# Designing an antibody against a Deinococcus DUF309 protein

This site on a DUF309 domain-containing protein from Deinococcus poses a mixed chemical problem. Its helices and loops set tryptophan rings, leucine and proline beside acidic and polar side chains, so a binder must cover greasy surfaces without stranding charges.

Target sequence: MQERLKKGILLFNARQYWEAHEAWEELWMQATGDDRKALSVLILFAAAMHKRWVHGSLTHRNFHKAQRHLNEIPCLFEGINLCSLKETVWQALSDPEVTPEIPLD

Starting antibody Fv: VH: EVQLQQSGAELVKPGASVKLSCTASGFTFTQYLMHWVKQRPEQGLEWIGRISPASGETKYDPKFQGKATITADTSSNAAYLQLSSLTSEDTAVYFCARLDYDSSYWGQGTLVTVSS VL: DIVLTQSPASLAVSLGQRATISCRASESVSKGGIDYLHWYQQKPGQPPKLLIYRASNLASGIPTRFSGSGSRTDFTLTINPVEADDVATYYCQQLLISPKAFGGGTKLEIK

A model of the two together, with the target as the first chain:
Amino acid sequence: MQERLKKGILLFNARQYWEAHEAWEELWMQATGDDRKALSVLILFAAAMHKRWVHGSLTHRNFHKAQRHLNEIPCLFEGINLCSLKETVWQALSDPEVTPEIPLD
Amino acid sequence: EVQLQQSGAELVKPGASVKLSCTASGFTFTQYLMHWVKQRPEQGLEWIGRISPASGETKYDPKFQGKATITADTSSNAAYLQLSSLTSEDTAVYFCARLDYDSSYWGQGTLVTVSS
Amino acid sequence: DIVLTQSPASLAVSLGQRATISCRASESVSKGGIDYLHWYQQKPGQPPKLLIYRASNLASGIPTRFSGSGSRTDFTLTINPVEADDVATYYCQQLLISPKAFGGGTKLEIK
């Protein structure tokens, strides 16, 4: 697993969504094809969580944009099931007790 | 359309157990939390607990720990509420519900009557 | 655990007048600037029906004579004007943290 990808996962699981977003953007800038779309999904999930819980955003725009990218790629990216993550992020946008977690190993 | 269809009324004896079902349709079952709510005759609403069908994680009101067990079966799109060691205080209507960010969907309720 | 205290327990209001129902939380039900408090209407023999979500947002299909206000710990449901169809029991519920408790309910009657 790429070092910056793992760093973003650790930050995301620690609820540091802005920092996770930044870590993955650095990787995204060099990515192409399906890898770029997969990183966009992760970035947009982090952005959705950050906007909801830090800025009180009431919209789901970033989540729906992530979902559109995800519809164009496989669920599995570098050992991460993006389709399962989508389900828990959606639950977390509705219920503050739900904290999405990206499993490591 | 979103629907939650609950199992039929139960008449049971004290000390027995009962398992109630709630079958979901019209939405992706694993994407939403399923809640259970108790209402005794002419009484208020009591939140029992909820389950994430995706992870199997449950949360309960401490008053119902040891009394209630919530499970889910993703192959049948059903959530279950099992009530153990029944007493007259368990006589109530039991609702399942999907409680969302901006909407709610409720089953029709299942009456459980505990009678000697 | 967050306790929700509704007042009054029952309320009699003339047709066309304003009804005001209070829900007070023992702790804040806000996170990230969002109040996780919902209002429901329940008529005998029916499941609850969502009226107001997240303190002040009107649920789909609910008439504009229902409104919600307040934040953090103090919340109000307002029905104005009251109509005959509004005879029911009203509940608040917090959805911030388990147990996702309901208030004790408020019975609304006409007269």

Numbering runs sequentially along each chain rather than following an antibody scheme. All structures and outcomes here are computed by a prediction model, and real binding may differ.

## Round 1

What follows from combining heavy-chain S52G with light-chain G32H?

Prediction: The pair ties with the current lead, the starting design, and is not kept. Heavy-chain Gly52 gives up serine's hydrogen bond to target Gln91, while light-chain His32 packs against target Trp53 and hydrogen-bonds to its backbone. Loss and gain may cancel, but neither replacement is tested alone.

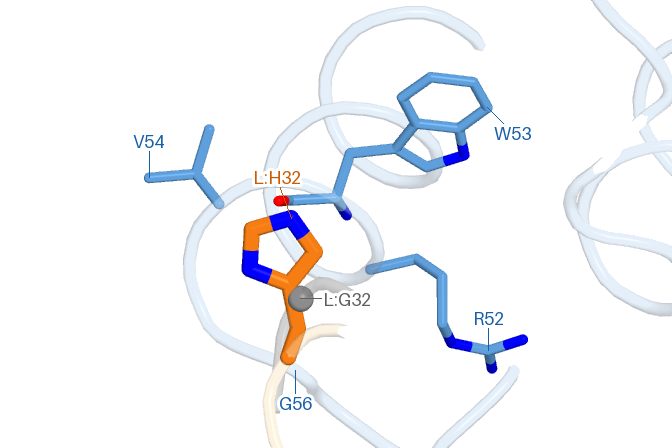
Light-chain G32H near target Arg52, Trp53, Val54 and Gly56, with the old side chain gray, the new one orange and target residues blue. In every panel, a dashed line is a polar contact in that particular model; the discussion ignores those that don't recur across predictions.

## Round 2

How does light-chain L96S, in CDR-L3, fare?

Prediction: Predicted affinity holds steady, and leucine stays. Leucine rests against target Pro96, which serine only grazes. Either that contact matters little or new hydrogen bonds elsewhere compensate.

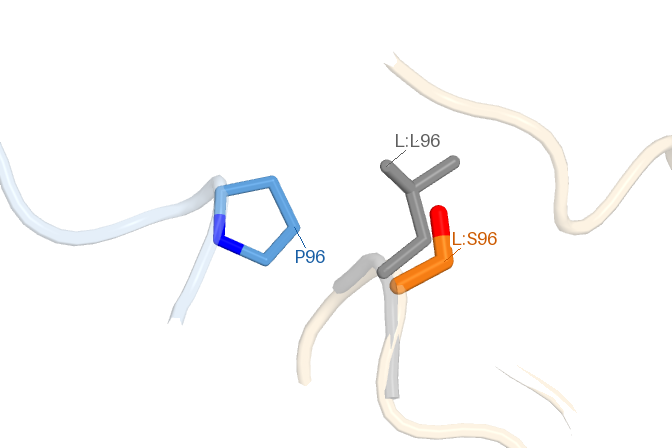
Light-chain L96S beside target Pro96.

## Round 3

What does heavy-chain L33V do in CDR-H1?

Prediction: It makes a poorer predicted binder and is dropped. Leucine lies against target Gln91 and Asp95, and the shorter valine hardly reaches them. The lost packing apparently outweighs a new salt bridge from heavy-chain Arg50 to target Glu97.

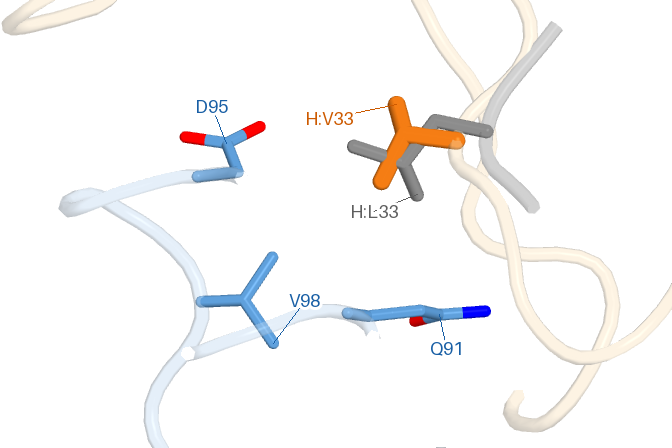
Heavy-chain L33V with target Gln91, Asp95 and Val98.

## Round 4

What about an aromatic ring, light-chain L96F?

Prediction: The result is level with the current lead, which stands. Phenylalanine covers target Pro96 as leucine does. Together with the serine result, this suggests a tolerant position.

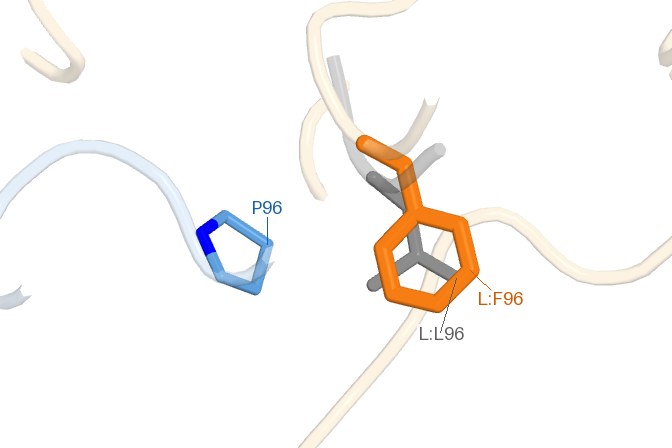
Light-chain L96F beside target Pro96.

## Round 5

How does heavy-chain S52I, in CDR-H2, compare?

Prediction: Predicted affinity decreases, so serine remains. Isoleucine touches target Val98 but cannot hydrogen-bond to Gln91. Glycine also lacks that bond, with no net penalty in its paired test, so branched bulk may be part of the problem.

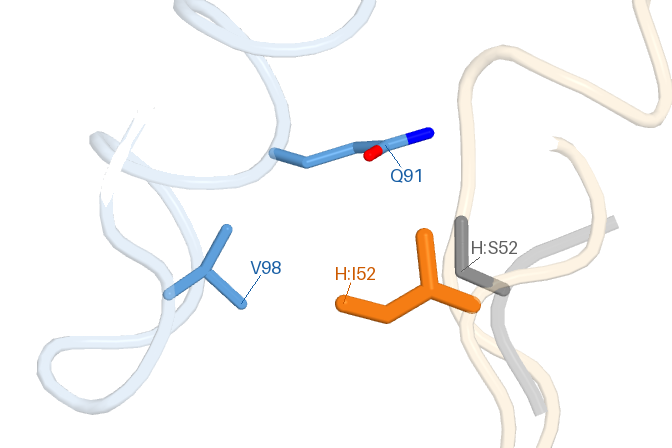
Heavy-chain S52I with target Gln91 and Val98.

## Round 6

What happens with light-chain R54K in CDR-L2?

Prediction: It comes out far behind in the prediction and is discarded. Arginine only brushes target Leu58, yet with lysine the model cannot place the antibody reliably. The charge is unchanged, and so faint a contact does not explain the drop.

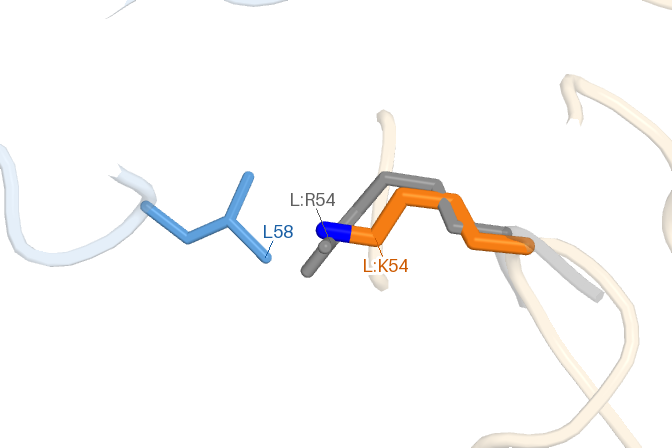
Light-chain R54K near target Leu58.

## Round 7

What is the effect of heavy-chain Y32R in CDR-H1?

Prediction: This is a poorer predicted binder, and tyrosine is retained. Tyrosine both packs against target Trp90 and hydrogen-bonds to it, whereas arginine only packs. A ring bearing a hydroxyl probably suits the indole better than a flexible, charged chain.

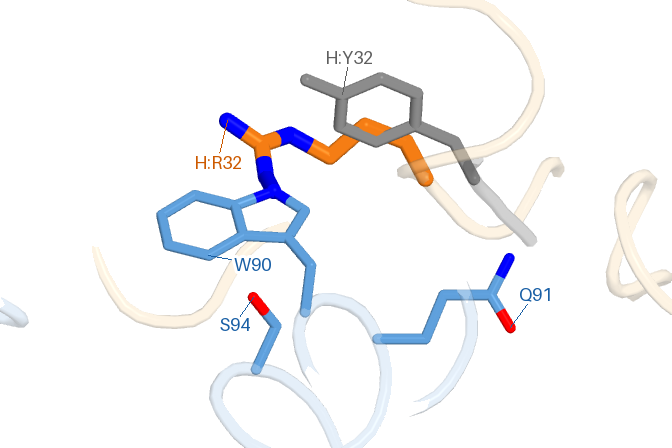
Heavy-chain Y32R with target Trp90, Gln91 and Ser94.

## Round 8

Where does heavy-chain L33S leave the design?

Prediction: It falls behind in the prediction and is set aside. Serine loses leucine's packing on target Gln91 and Asp95, and heavy-chain Ser52 loses its bond to Gln91, though polar contacts form elsewhere. As with valine, the side chain seems too short.

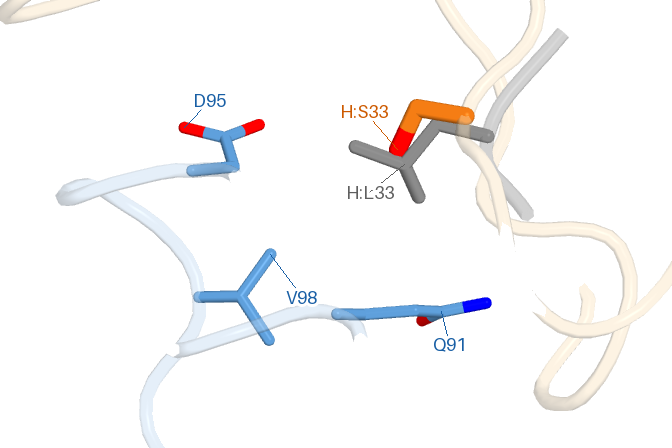
Heavy-chain L33S with target Gln91, Asp95 and Val98.

## Round 9

How does light-chain G32A, in CDR-L1, fare?

Prediction: Predicted affinity increases, and this becomes the current lead. Glycine scarcely meets target Gly56, while alanine's methyl group rests on Trp53. Nearby, light-chain Ile34 gains packing on target Gly56. Covering the tryptophan likely helps; histidine reaches it too, but its partner replacement may mask any benefit.

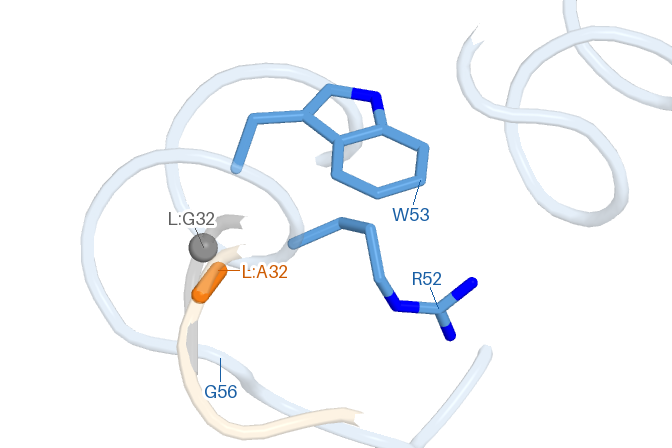
Light-chain G32A with target Arg52, Trp53 and Gly56.

## Round 10

What does heavy-chain A54L do in CDR-H2?

Prediction: It gives a better predicted binder and is carried forward. Alanine hardly touches the target helix, whereas leucine lies against Glu87 and Thr88. Polar residues also offer carbon surfaces, and the extra reach probably exploits them.

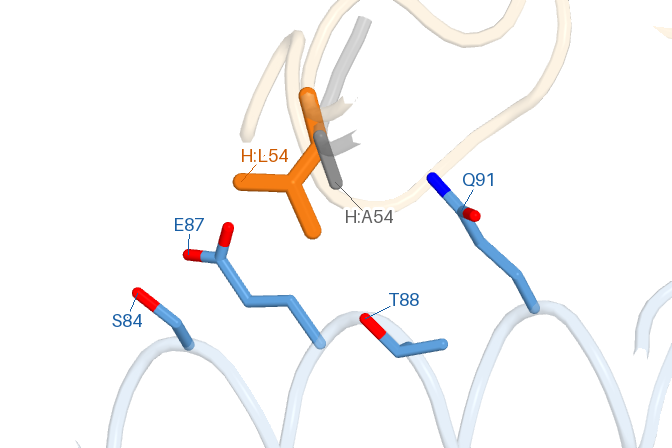
Heavy-chain A54L with target Ser84, Glu87, Thr88 and Gln91.

## Round 11

What comes of light-chain I97K in CDR-L3?

Prediction: Predicted affinity is essentially unchanged, so isoleucine stays. Lysine packs against target Glu97, which isoleucine only skims in the current lead, but forms no salt bridge. Bringing opposite charges near each other does not guarantee a gain.

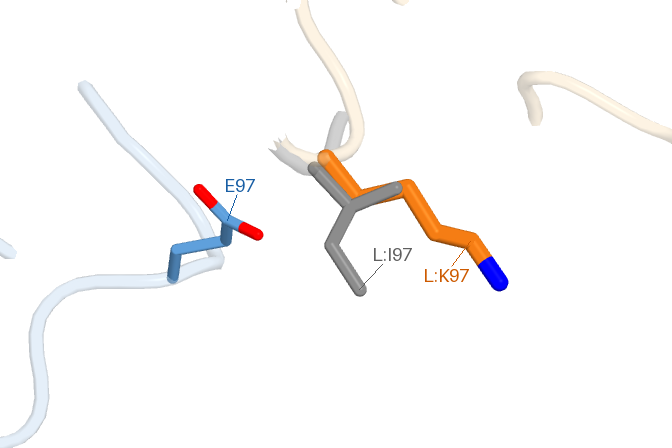
Light-chain I97K beside target Glu97.

## Round 12

How does heavy-chain D100T, in CDR-H3, compare?

Prediction: It comes out ahead in the prediction and becomes the current lead. Aspartate has no stable target contact, while threonine packs against target Ser94. Heavy-chain Tyr101 gains a backbone-to-backbone hydrogen bond with Ser94, and heavy-chain Arg50 forms a salt bridge with target Glu97. Removing a negative charge near an acidic loop may also help.

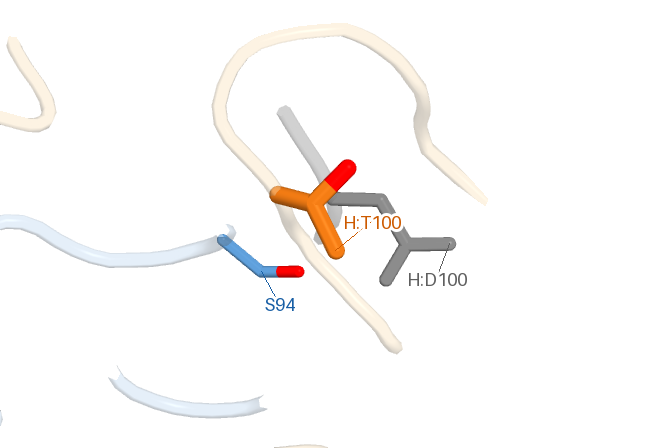
Heavy-chain D100T beside target Ser94.

## Round 13

What is the effect of light-chain I34V in CDR-L1?

Prediction: Predicted affinity decreases, and isoleucine is kept. It fits against target Gly56 and Leu58, while valine, one carbon smaller, only grazes Arg52 and Leu58. Heavy-chain Tyr101 also loses its packing on target Arg52. This patch seems to need isoleucine's reach.

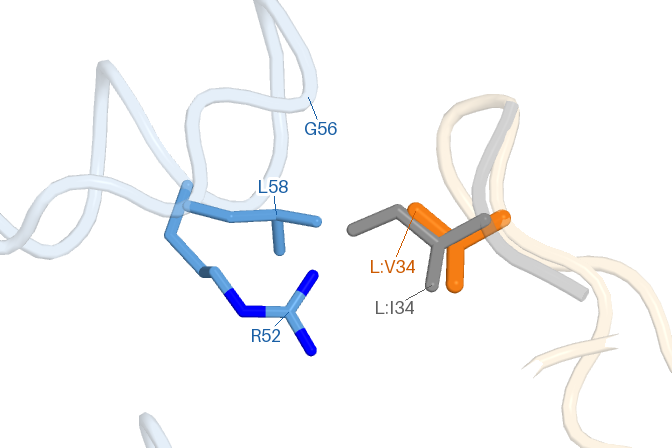
Light-chain I34V with target Arg52, Gly56 and Leu58.

## Round 14

What follows from combining heavy-chain Q31M and Y101S?

Prediction: The pair yields a better predicted binder, and both are adopted. In CDR-H1, methionine packs on target Glu87 and Trp90 as glutamine does, but with a less polar side chain. In CDR-H3, serine gives up tyrosine's packing on target Arg52, Leu58 and Ser94 and its hydrogen bond to His60, keeping the backbone bond to Ser94. Heavy-chain Leu33 also regains packing on target Gln91. The contacts do not readily explain the improvement, and neither replacement can be credited alone.

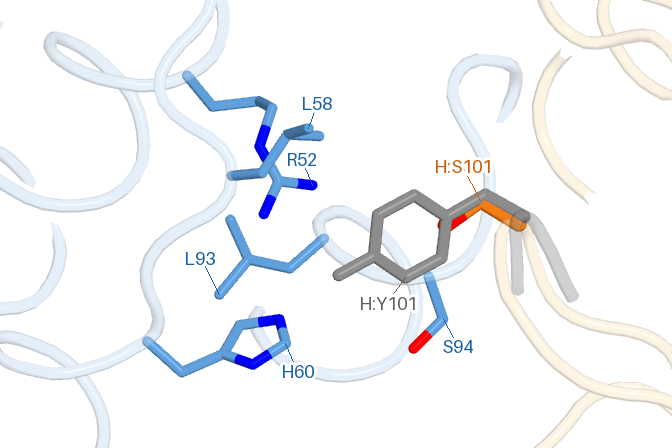
Heavy-chain Y101S with target Arg52, Leu58, His60, Leu93 and Ser94.

## Round 15

Where does heavy-chain S52Y leave the design?

Prediction: It is a much poorer predicted binder and is dropped. Tyrosine keeps a hydrogen bond to target Gln91, packs against it and adds a bond to Thr88. However, heavy-chain Leu54 loses its packing on target Glu87 and Thr88. The ring probably crowds its neighbor away, consistent with isoleucine's poor showing here.

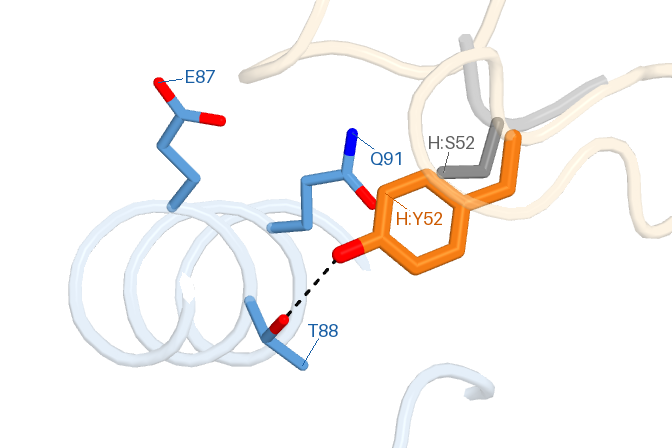
Heavy-chain S52Y with target Glu87, Thr88 and Gln91.

## Round 16

What does heavy-chain L54N do?

Prediction: It draws level with the current lead, so leucine remains. Asparagine packs on target Glu87 and hydrogen-bonds to it, but leucine's Thr88 contact goes, as does the salt bridge from heavy-chain Arg50 to target Glu97. Reaching the helix seems to matter more than being hydrophobic.

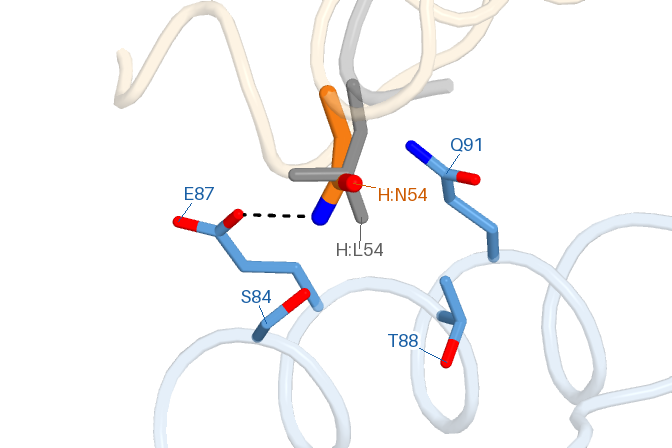
Heavy-chain L54N with target Ser84, Glu87, Thr88 and Gln91.

## What this target wants

The best design comes from round 14 and carries heavy-chain Q31M, A54L, D100T and Y101S with light-chain G32A. It is a far better predicted binder than the start, with a confidently modelled interface.

Final sequence: VH: EVQLQQSGAELVKPGASVKLSCTASGFTFTMYLMHWVKQRPEQGLEWIGRISPLSGETKYDPKFQGKATITADTSSNAAYLQLSSLTSEDTAVYFCARLTSDSSYWGQGTLVTVSS VL: DIVLTQSPASLAVSLGQRATISCRASESVSKAGIDYLHWYQQKPGQPPKLLIYRASNLASGIPTRFSGSGSRTDFTLTINPVEADDVATYYCQQLLISPKAFGGGTKLEIK

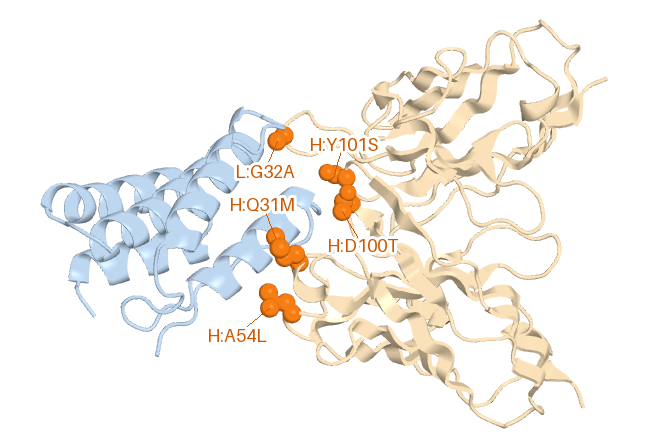
The final complex, with the target pale blue, the binder pale orange and side chains that differ from the start as orange spheres.

Along the target's Glu87 to Ser94 stretch, the predictions favor close heavy-chain packing backed by hydrogen bonds: Tyr32 on Trp90, Leu33 across Gln91 and Asp95, a small residue at 52 facing Gln91, leucine or asparagine at 54 against Glu87, and neutral Thr100 on Ser94. Heavy-chain Met31 and Ser101 are supported only as a pair.

On the light chain, they favor nonpolar Ala32 on target Trp53 and Ile34 on Gly56 and Leu58, with Arg54 preserved. Light-chain positions 96 and 97 tolerate the replacements tried. The target's acidic loop is met by salt bridges in the model, from light-chain Lys100 to Asp95 and Glu97 and from heavy-chain Arg50 to Glu97, although neither binder residue is varied.

The predictions disfavor bulk at heavy-chain 52, shorter side chains at heavy-chain 33 or light-chain 34, arginine at heavy-chain 32 and lysine at light-chain 54.